# Substitutions in a nanobody against a CENP-V/GFA domain protein

The target was a CENP-V/GFA domain-containing protein from Sordariomycetes: MTTEAGSSATYNAGCHCGHITLSVTLSPPLPEHQVLNCNCSICRSAGYLLVYPEENEVEWHDDSRAKCVNYQFNTKKKDQMFCPKCGVSIGIDFRRLKAEDPKRKAYGISVRTFYGIDLDTLKYKKIDGFNQFPPFGDAVRQDAKSVG

The starting nanobody was: QVQLQESGGGLVQPGGSLRLSCAASGFNFADSRMYWVRQAPEKGLEWVSTINVFYDLTYYKDSVKGRFTVSRDNAKNTLYLQMNSLKPEDAAQYYCAKDRYPPKSGKRAGRGEYYRGQGTQVTVSS

Structure prediction before any mutation:
């Protein structure tokens, strides 16, 4: 596949029940677009495999952003979006971050929600978020022994 | 208003190295996704590498992965491409690029809408 400058692809995505739907445009397309696989508490628990489109690269269908429930922890500046009907995690809304934060123009969207892609063909970057992003409160559950 | 100025190209033998630079102005560099693209004679533009603002995420065309490294210095508003183990097929005019988001007034950027500089020539010959 020949990719020129500005080559992109648009992926339809949504939760399991269809209540939340969106389209995400990535440049470059998958699989050249590297996907973040982080082991921090929220990424591990939500099953995130993240790409980071800017807000104008995400189109929410049928007012779906407003249909999401937001979960917040730690600084509470990031909205962890999920479907209230089926529980599927969508991703992270960074737009409430401070104006000087370069991430404020973006979402993190889990590619687990993308239709029609093969997750095993993607290029992942593993990040040790367990050590790099120490949790408030969640550290107790992450550090607890799972079995006796 | 967006200005991009590439430099650092030249003639190198196969297996050699070059470091390209791109001086940027007229936009908030630290907030921007940046790209390297190249164009060989009588060929279209070819995407080479992207650097994102998130988690040091970098993306590479498969043919350059492991040989090229994209990086940035936000204090100097400068994008870099370190090119090692150069091959004859890497010879091209190299451009740094920025998409038109968010400079367009509310409009979604169309496919292929990018700012780029004049480029810098990389020649690989024995």
């Amino acid at each position: 596949m020949t990719t020129e400058a500005g080559s992109s692809a648009t992926y339809n995505a949504g939760c399991h029940c269809g209540h939340i739907t969106l389209s995400v445009t990535l440049s470059p397309p998958l699989p050249e677009h590297q996907v973040l696989n982080c082991n921090c508490s929220i990424c591990r628990s939500a099953g995130y495999l993240l790409v980071y489109p800017e807000e104008n690269e995400v189109e929410w269908h049928d007012d779906s952003r407003a249909k999401c429930v937001n979960y917040q922890f730690n600084t509470k500046k990031k909205d962890q979006m999920f479907c209230p009907k089926c529980g599927v995690s969508i991703g992270i809304d960074f737009r409430r971050l401070k104006a000087e934060d370069p991430k404020r123009k973006a979402y993190g969207i889990s590619v687990r929600t993308f239709y029609g892609i093969d997750l095993d063909t993607l290029k992942y970057k593993k990040i040790d978020g367990f050590n790099q992003f120490p949790p408030f409160g969640d550290a107790v559950r992450q550090d607890a022994k799972s079995v006796g | 208003q967006v200005q991009l100025q590439e430099s650092g190209g030249g003639l190198v033998q196969p297996g050699g190295s070059l470091r390209l630079s791109c001086a940027a102005s007229g936009f908030n560099f630290a907030d921007s996704r940046m790209y390297w693209v190249r164009q060989a004679p009588e060929k279209g533009l070819e995407w080479v590498s992207t650097i994102n603002v998130f988690y040091d995420l970098t993306y590479y065309k498969d043919s350059v992965k492991g040989r090229f490294t994209v990086s940035r210095d936000n204090a100097k508003n400068t994008l870099y491409l370190q090119m090692n183990s150069l091959k004859p097929e890497d010879a091209a005019q190299y451009y740094c690029a920025k998409d038109r988001y968010p400079p367009k007034s509310g409009k979604r950027a169309g496919r292929g809408e990018y700012y780029r500089g004049q480029g810098t020539q990389v020649t690989v010959s024995s």

Residues are numbered sequentially along each chain, without an antibody scheme. All structures and effects on binding were computed, and none was tested experimentally.

The nanobody's CDR2 loop covered a largely hydrophobic patch around target Leu36, Tyr52, Phe94 and Phe133, extending to Pro28, His33 and Gln34. Arginines from CDR1 and CDR3 paired with target Glu57 and Glu59. Each trial modified the baseline, meaning the best design so far.

## 1. Y55M

Against the baseline, Y55M likely tied on predicted binding and was not kept. Binder Tyr55 in CDR2 had rested against target Leu36, Tyr52 and Phe133, with a backbone hydrogen bond to Lys125. Methionine held no lasting contact, but the nanobody shifted, bringing its Trp47 against target Ala5 and its Leu57 against target Leu36, which may have compensated.

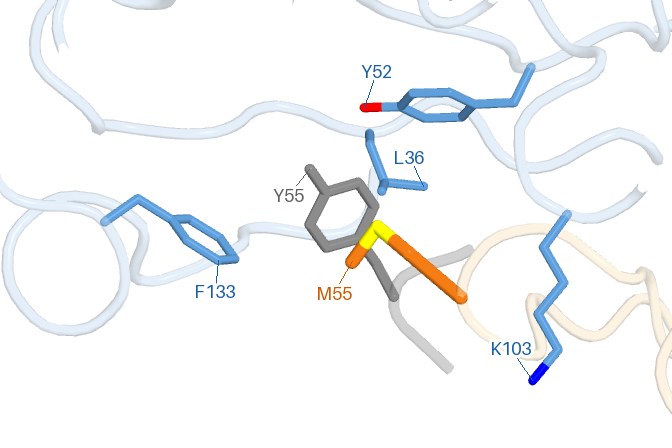
Y55M, with the old side chain gray, the new one orange, and target Leu36, Tyr52, Lys103 and Phe133 blue. Throughout, dashed lines are the polar contacts of just the one model drawn; the text follows the consensus of the predictions, so the two can differ.

## 2. F54L

With F54L, the predicted grip on the target loosened, so the baseline stood. Binder Phe54 in CDR2 had sat among target Tyr52, Phe94, Lys103 and Ala106. The variant could not be placed reliably, but a smaller, branched side chain plausibly filled this partly aromatic site less well than a flat ring.

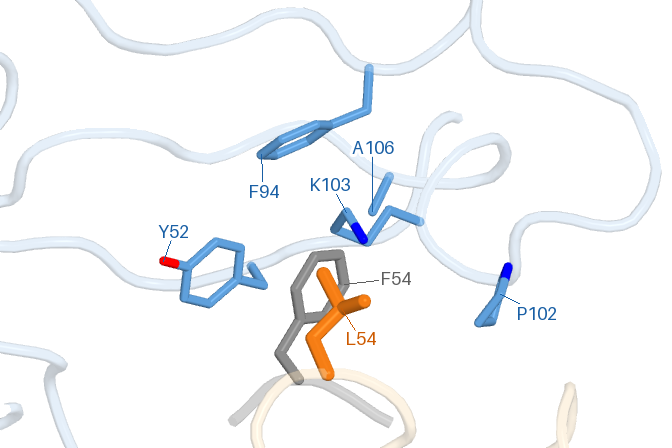
F54L with target Tyr52, Phe94, Lys103 and Ala106.

## 3. A30I/V53A/G106K

A30I/V53A/G106K appeared to boost predicted binding and became the baseline. Binder residue 30 in CDR1 still only grazed target Pro102, Ala53 touched it less than valine had, and residue 106 in CDR3 remained unengaged. Binder Phe54 traded target Phe94 for Pro102, and binder Arg116 reached target Met1. These contacts did not clearly explain the gain.

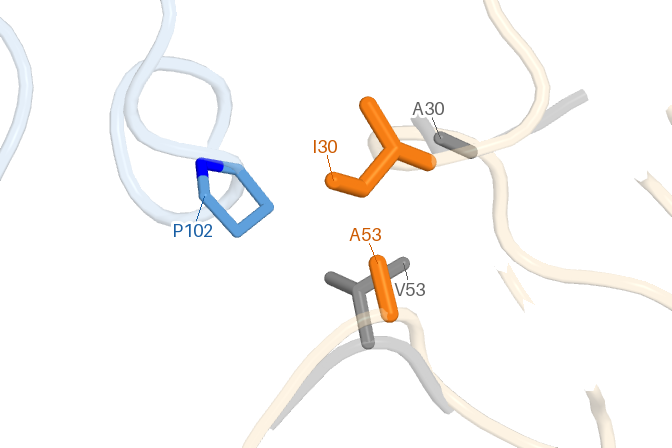
V53A and A30I with target Pro102.

## 4. A53Y

A53Y was predicted to stabilize binding and was carried forward. Where alanine had scarcely reached target Pro102, binder Tyr53 lay against Pro102 and Lys105 and hydrogen-bonded to Glu54. Tyrosine probably suited this mixed surface by offering both a ring and a polar tip. Binder Phe54 also regained target Phe94, and binder Thr58 added a backbone hydrogen bond to target Gln34.

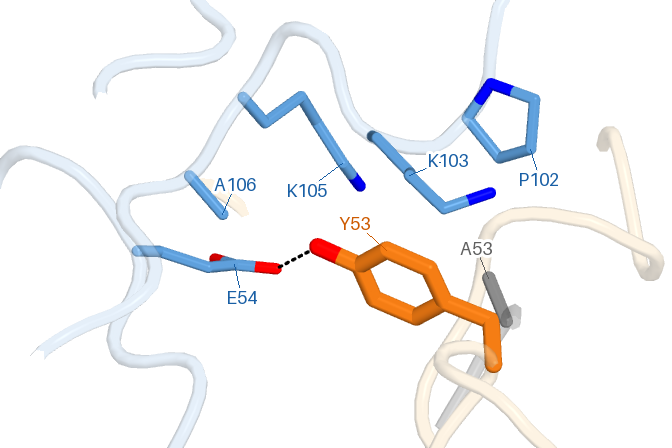
A53Y with target Glu54, Pro102 and Lys105.

## 5. D56I/L57F/R111S

Built from the baseline, D56I/L57F/R111S was predicted to be much the weaker binder and was dropped. In CDR2, Phe57 kept leucine's contacts with target Gln34, Leu36 and Lys125 but lost Tyr52, while Ile56 lost aspartate's faint contact with target Lys125. Binder residue 111 was unengaged either way. Framework Trp47 also left target Pro28, suggesting a wider disturbance that could not be assigned to one substitution.

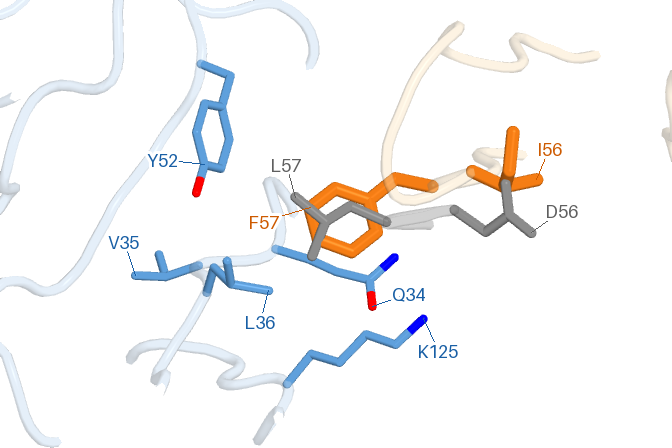
L57F and D56I with target Gln34, Leu36, Tyr52 and Lys125.

## 6. Y59K

Against the baseline, Y59K likely lost heavily on predicted binding and was discarded. Binder Tyr59 in CDR2 had leaned on target Pro28, His33 and Gln34 and hydrogen-bonded to His33. No dependable arrangement emerged for the variant. A flexible, charged chain presumably could not replace the ring's packing surface.

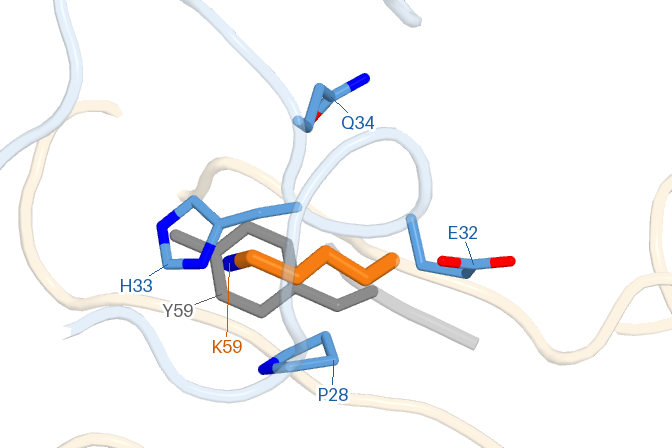
Y59K with target Pro28, Glu32, His33 and Gln34.

## 7. N52W

The modelled grip of the N52W variant loosened, leaving the baseline unchanged. Binder Asn52 in CDR2 had only brushed target Tyr52, whereas tryptophan settled against it. However, binder Phe54 lost target Phe94, and binder Leu57 and Thr58 lost target Gln34. The bulky ring may have displaced its neighbours.

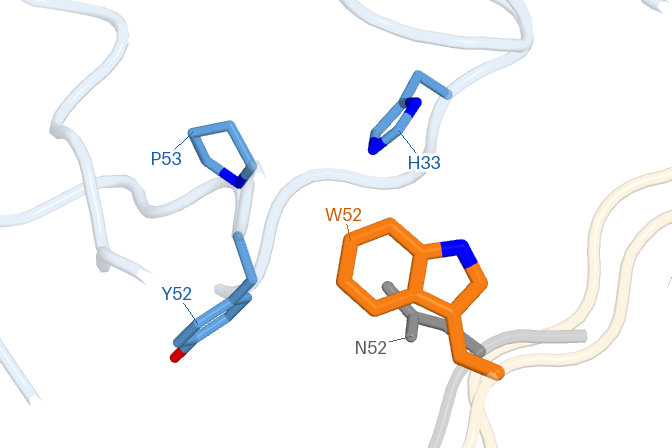
N52W with target His33, Tyr52 and Pro53.

## 8. Y59H

Y59H appeared to improve computed binding and joined the baseline. Binder His59 preserved the packing against target Pro28, His33 and Gln34, but hydrogen-bonded to the backbone of Gln34 instead of to His33. Together with the lysine result, this suggested that the site preferred a polar ring, with the smaller one better placed for bonding.

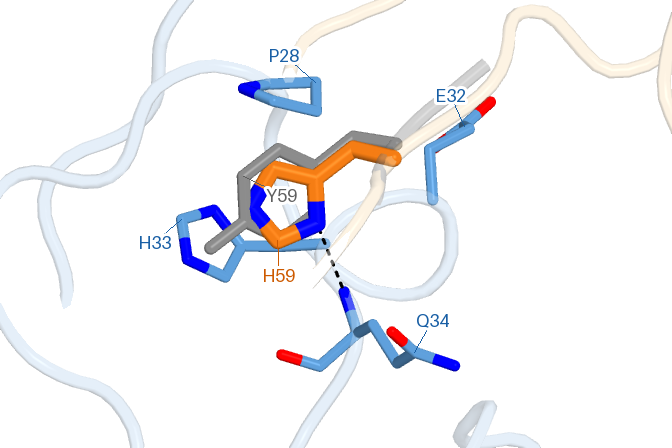
Y59H with target Pro28, Glu32, His33 and Gln34.

## 9. F54Y

F54Y was computed to destabilize binding and was set aside. Binder Tyr54 gained a hydrogen bond to the backbone of target Tyr52 but lost phenylalanine's contacts with Phe94 and Ala106. Binder Tyr101 also left target Glu54 and Lys105. Accommodating the hydroxyl may have drawn the ring out of its hydrophobic seat.

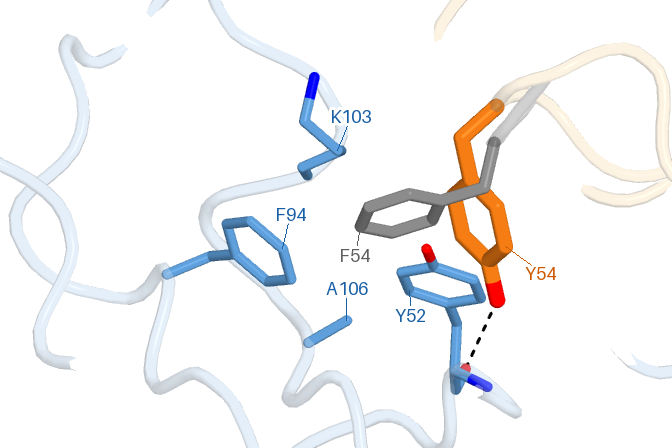
F54Y with target Tyr52, Phe94, Lys103 and Ala106.

## 10. L57W

The L57W variant was predicted to bind more weakly than the baseline, which was retained. Binder Trp57 gave up target Lys125, reached His33 and Val51, and hydrogen-bonded to the Gln34 backbone. Meanwhile, binder Phe54 lost target Phe94 and Ala106, and binder Thr58 lost its bond to Gln34. Extra bulk again seemed to cost the surrounding loop more than it gained.

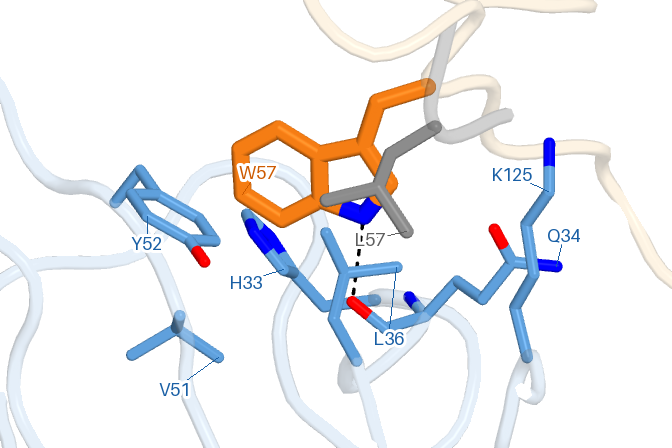
L57W with target His33, Gln34, Leu36, Val51 and Tyr52.

## 11. R33N/F54W/Y101E

Against the baseline, R33N/F54W/Y101E likely lost on predicted binding and was not adopted. In CDR1, Asn33 gave up arginine's salt bridges to target Glu54 and Glu57. In CDR3, Glu101 gave up tyrosine's packing against target Glu54 and Lys105. Binder Trp54 kept phenylalanine's partners, although the nanobody shifted. Removing positive charge and adding negative charge beside an acidic patch was a plausible, unisolated cause.

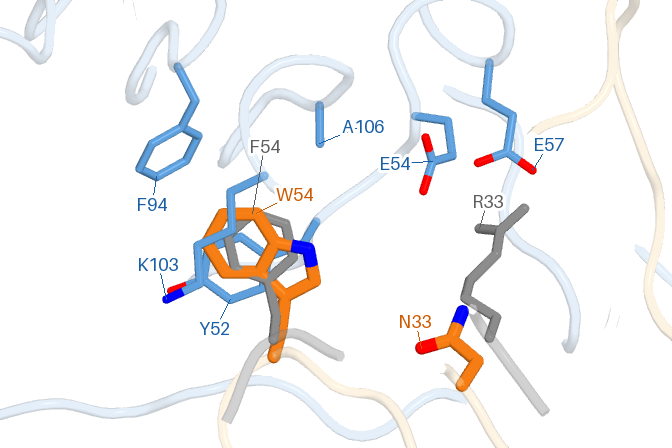
F54W and R33N with target Tyr52, Glu54, Glu57 and Phe94.

## 12. K107R/G112I

With K107R/G112I, the predicted grip tightened, and both substitutions were kept. Neither CDR3 position had previously held the target. Binder Arg107 now formed salt bridges with target Glu54 and Glu57 and backbone hydrogen bonds with Thr25 and Asn56. Binder Ile112 lay against target Ser7 and Ser27 and bonded backbone to backbone with Ala5. The pair apparently anchored the loop, outweighing contacts lost by binder Tyr101, though their separate contributions were unknown.

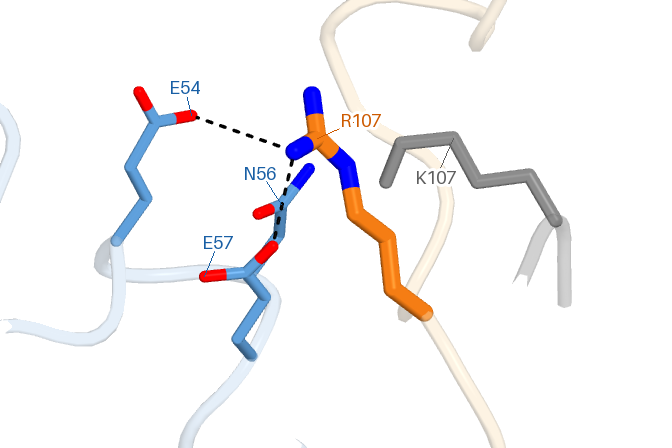
K107R with target Glu54, Asn56 and Glu57, the old binder laid onto the new pose.

## 13. D31S/N52S/Y115W

D31S/N52S/Y115W appeared to strengthen modelled binding and became the baseline. In CDR1, Ser31 lost aspartate's salt bridge to target Arg104 but kept the Pro102 contact and backbone hydrogen bond to Lys105. Binder Ser52 and Trp115 made no persistent contact. The benefit may have been indirect, since binder Arg33 gained a hydrogen bond to the target Tyr52 backbone, while binder Tyr53 and Tyr55 reached target Lys105 and Ile127, respectively.

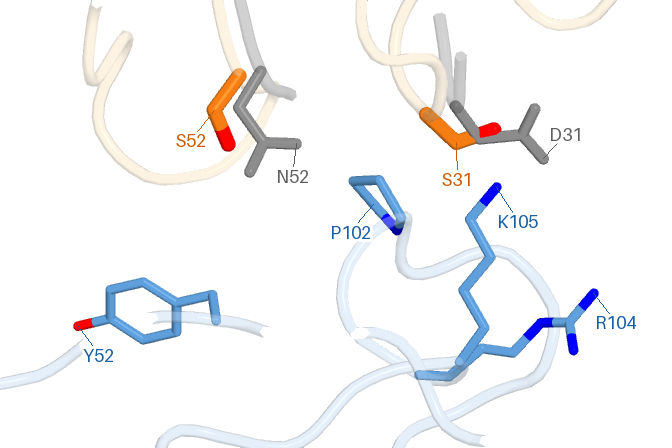
D31S and N52S with target Tyr52, Pro102, Arg104 and Lys105.

## 14. R33F/Y55K/I112L

R33F/Y55K/I112L was predicted to be strongly destabilizing for binding and was rejected. Binder Arg33 had paired with target Glu57, Tyr55 had covered the hydrophobic patch around target Leu36, and Ile112 had met target Ala5 and Ser27. The variant's placement was too uncertain to interpret, but losing a salt bridge and putting charge beside nonpolar residues could both have contributed.

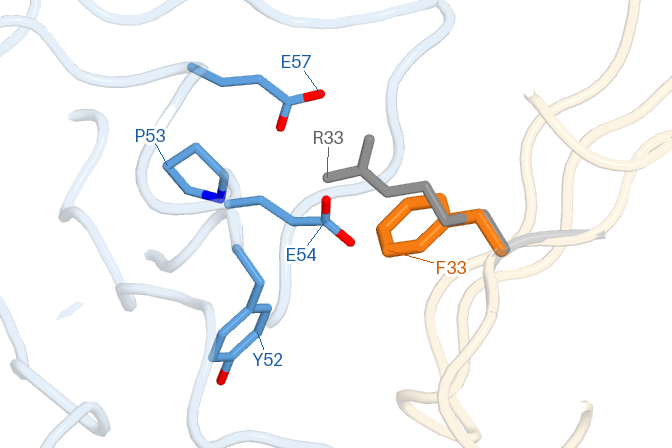
R33F with target Tyr52, Glu54 and Glu57, the variant laid onto the earlier design's pose.

## 15. Y55L/D56G/H59Y

Made from the baseline, Y55L/D56G/H59Y was a far weaker predicted binder and was dropped. Binder Leu55 kept only target Tyr52, losing Leu36, Ile127, Phe133 and the bond to Lys125. Binder Gly56 made no stable contact and perhaps loosened the loop, while Tyr59 bonded to target His33 in place of the Gln34 backbone. Since methionine had earlier been tolerated at binder position 55, losing that ring was not necessarily the whole explanation.

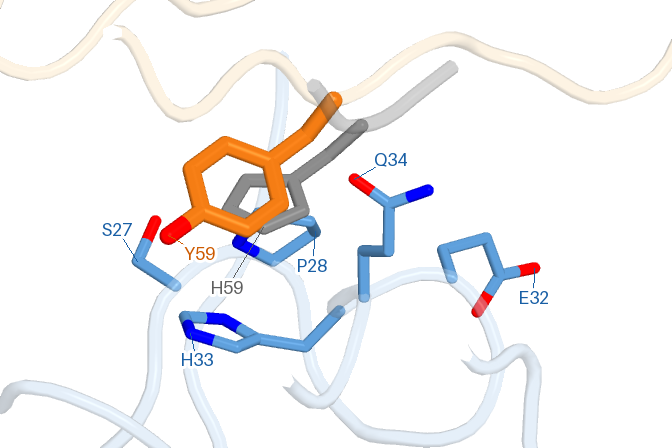
H59Y with target Pro28, Glu32, His33 and Gln34.

## 16. I30A/H59Y

Against the baseline, I30A/H59Y likely lost on predicted binding and was not kept. Binder residue 30 remained at the fringe of target Pro102. Binder Tyr59 added contact with target Glu32 but again exchanged the Gln34 backbone bond for one to His33. This agreed with trial 8, although I30A may also have mattered.

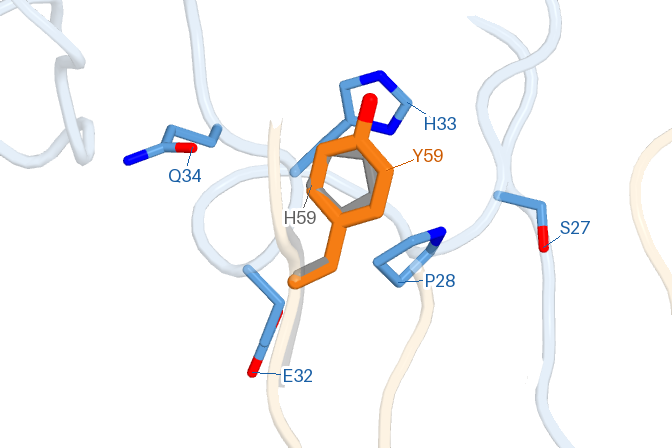
H59Y with target Ser27, Pro28, Glu32, His33 and Gln34.

## The best design and what the target favors

The best design came from trial 13 and was predicted to bind far better than the start. It carried A30I/D31S/N52S/V53Y/Y59H/G106K/K107R/G112I/Y115W: QVQLQESGGGLVQPGGSLRLSCAASGFNFISSRMYWVRQAPEKGLEWVSTISYFYDLTHYKDSVKGRFTVSRDNAKNTLYLQMNSLKPEDAAQYYCAKDRYPPKSKRRAGRIEYWRGQGTQVTVSS

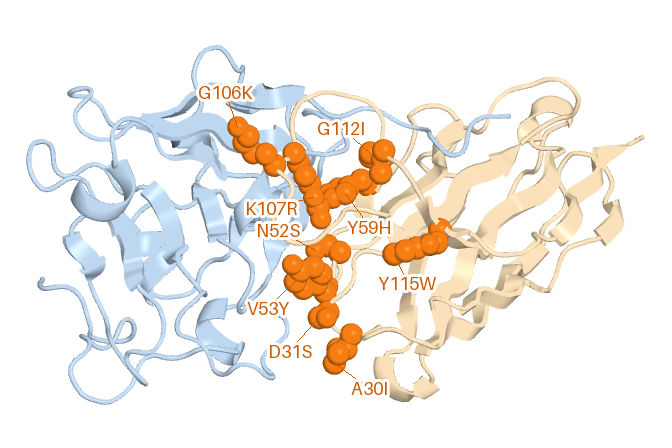
The final complex, with the target pale blue, the binder pale orange and side chains that differ from the start as orange spheres.

The predictions favor a CDR2 with closely fitted rings: Tyr53 between target Glu54 and Pro102, Phe54 against target Tyr52 and Phe94, and a compact, polar His59 beside target Gln34. Binder Tyr55 covers the adjoining hydrophobic patch, though methionine was tolerated early on, and a medium-sized leucine suits position 57.

Around this core, they favor binder arginines at 33, 107 and 108, facing target Glu54, Glu57 and Glu59, and a CDR3 whose backbone, around Ile112, pairs with the target's N-terminal segment. They disfavor tryptophan at binder positions 52 and 57, leucine or tyrosine at 54, and lysine at 59. Replacing binder Arg33 also looks unfavorable, although it was tested only alongside other substitutions.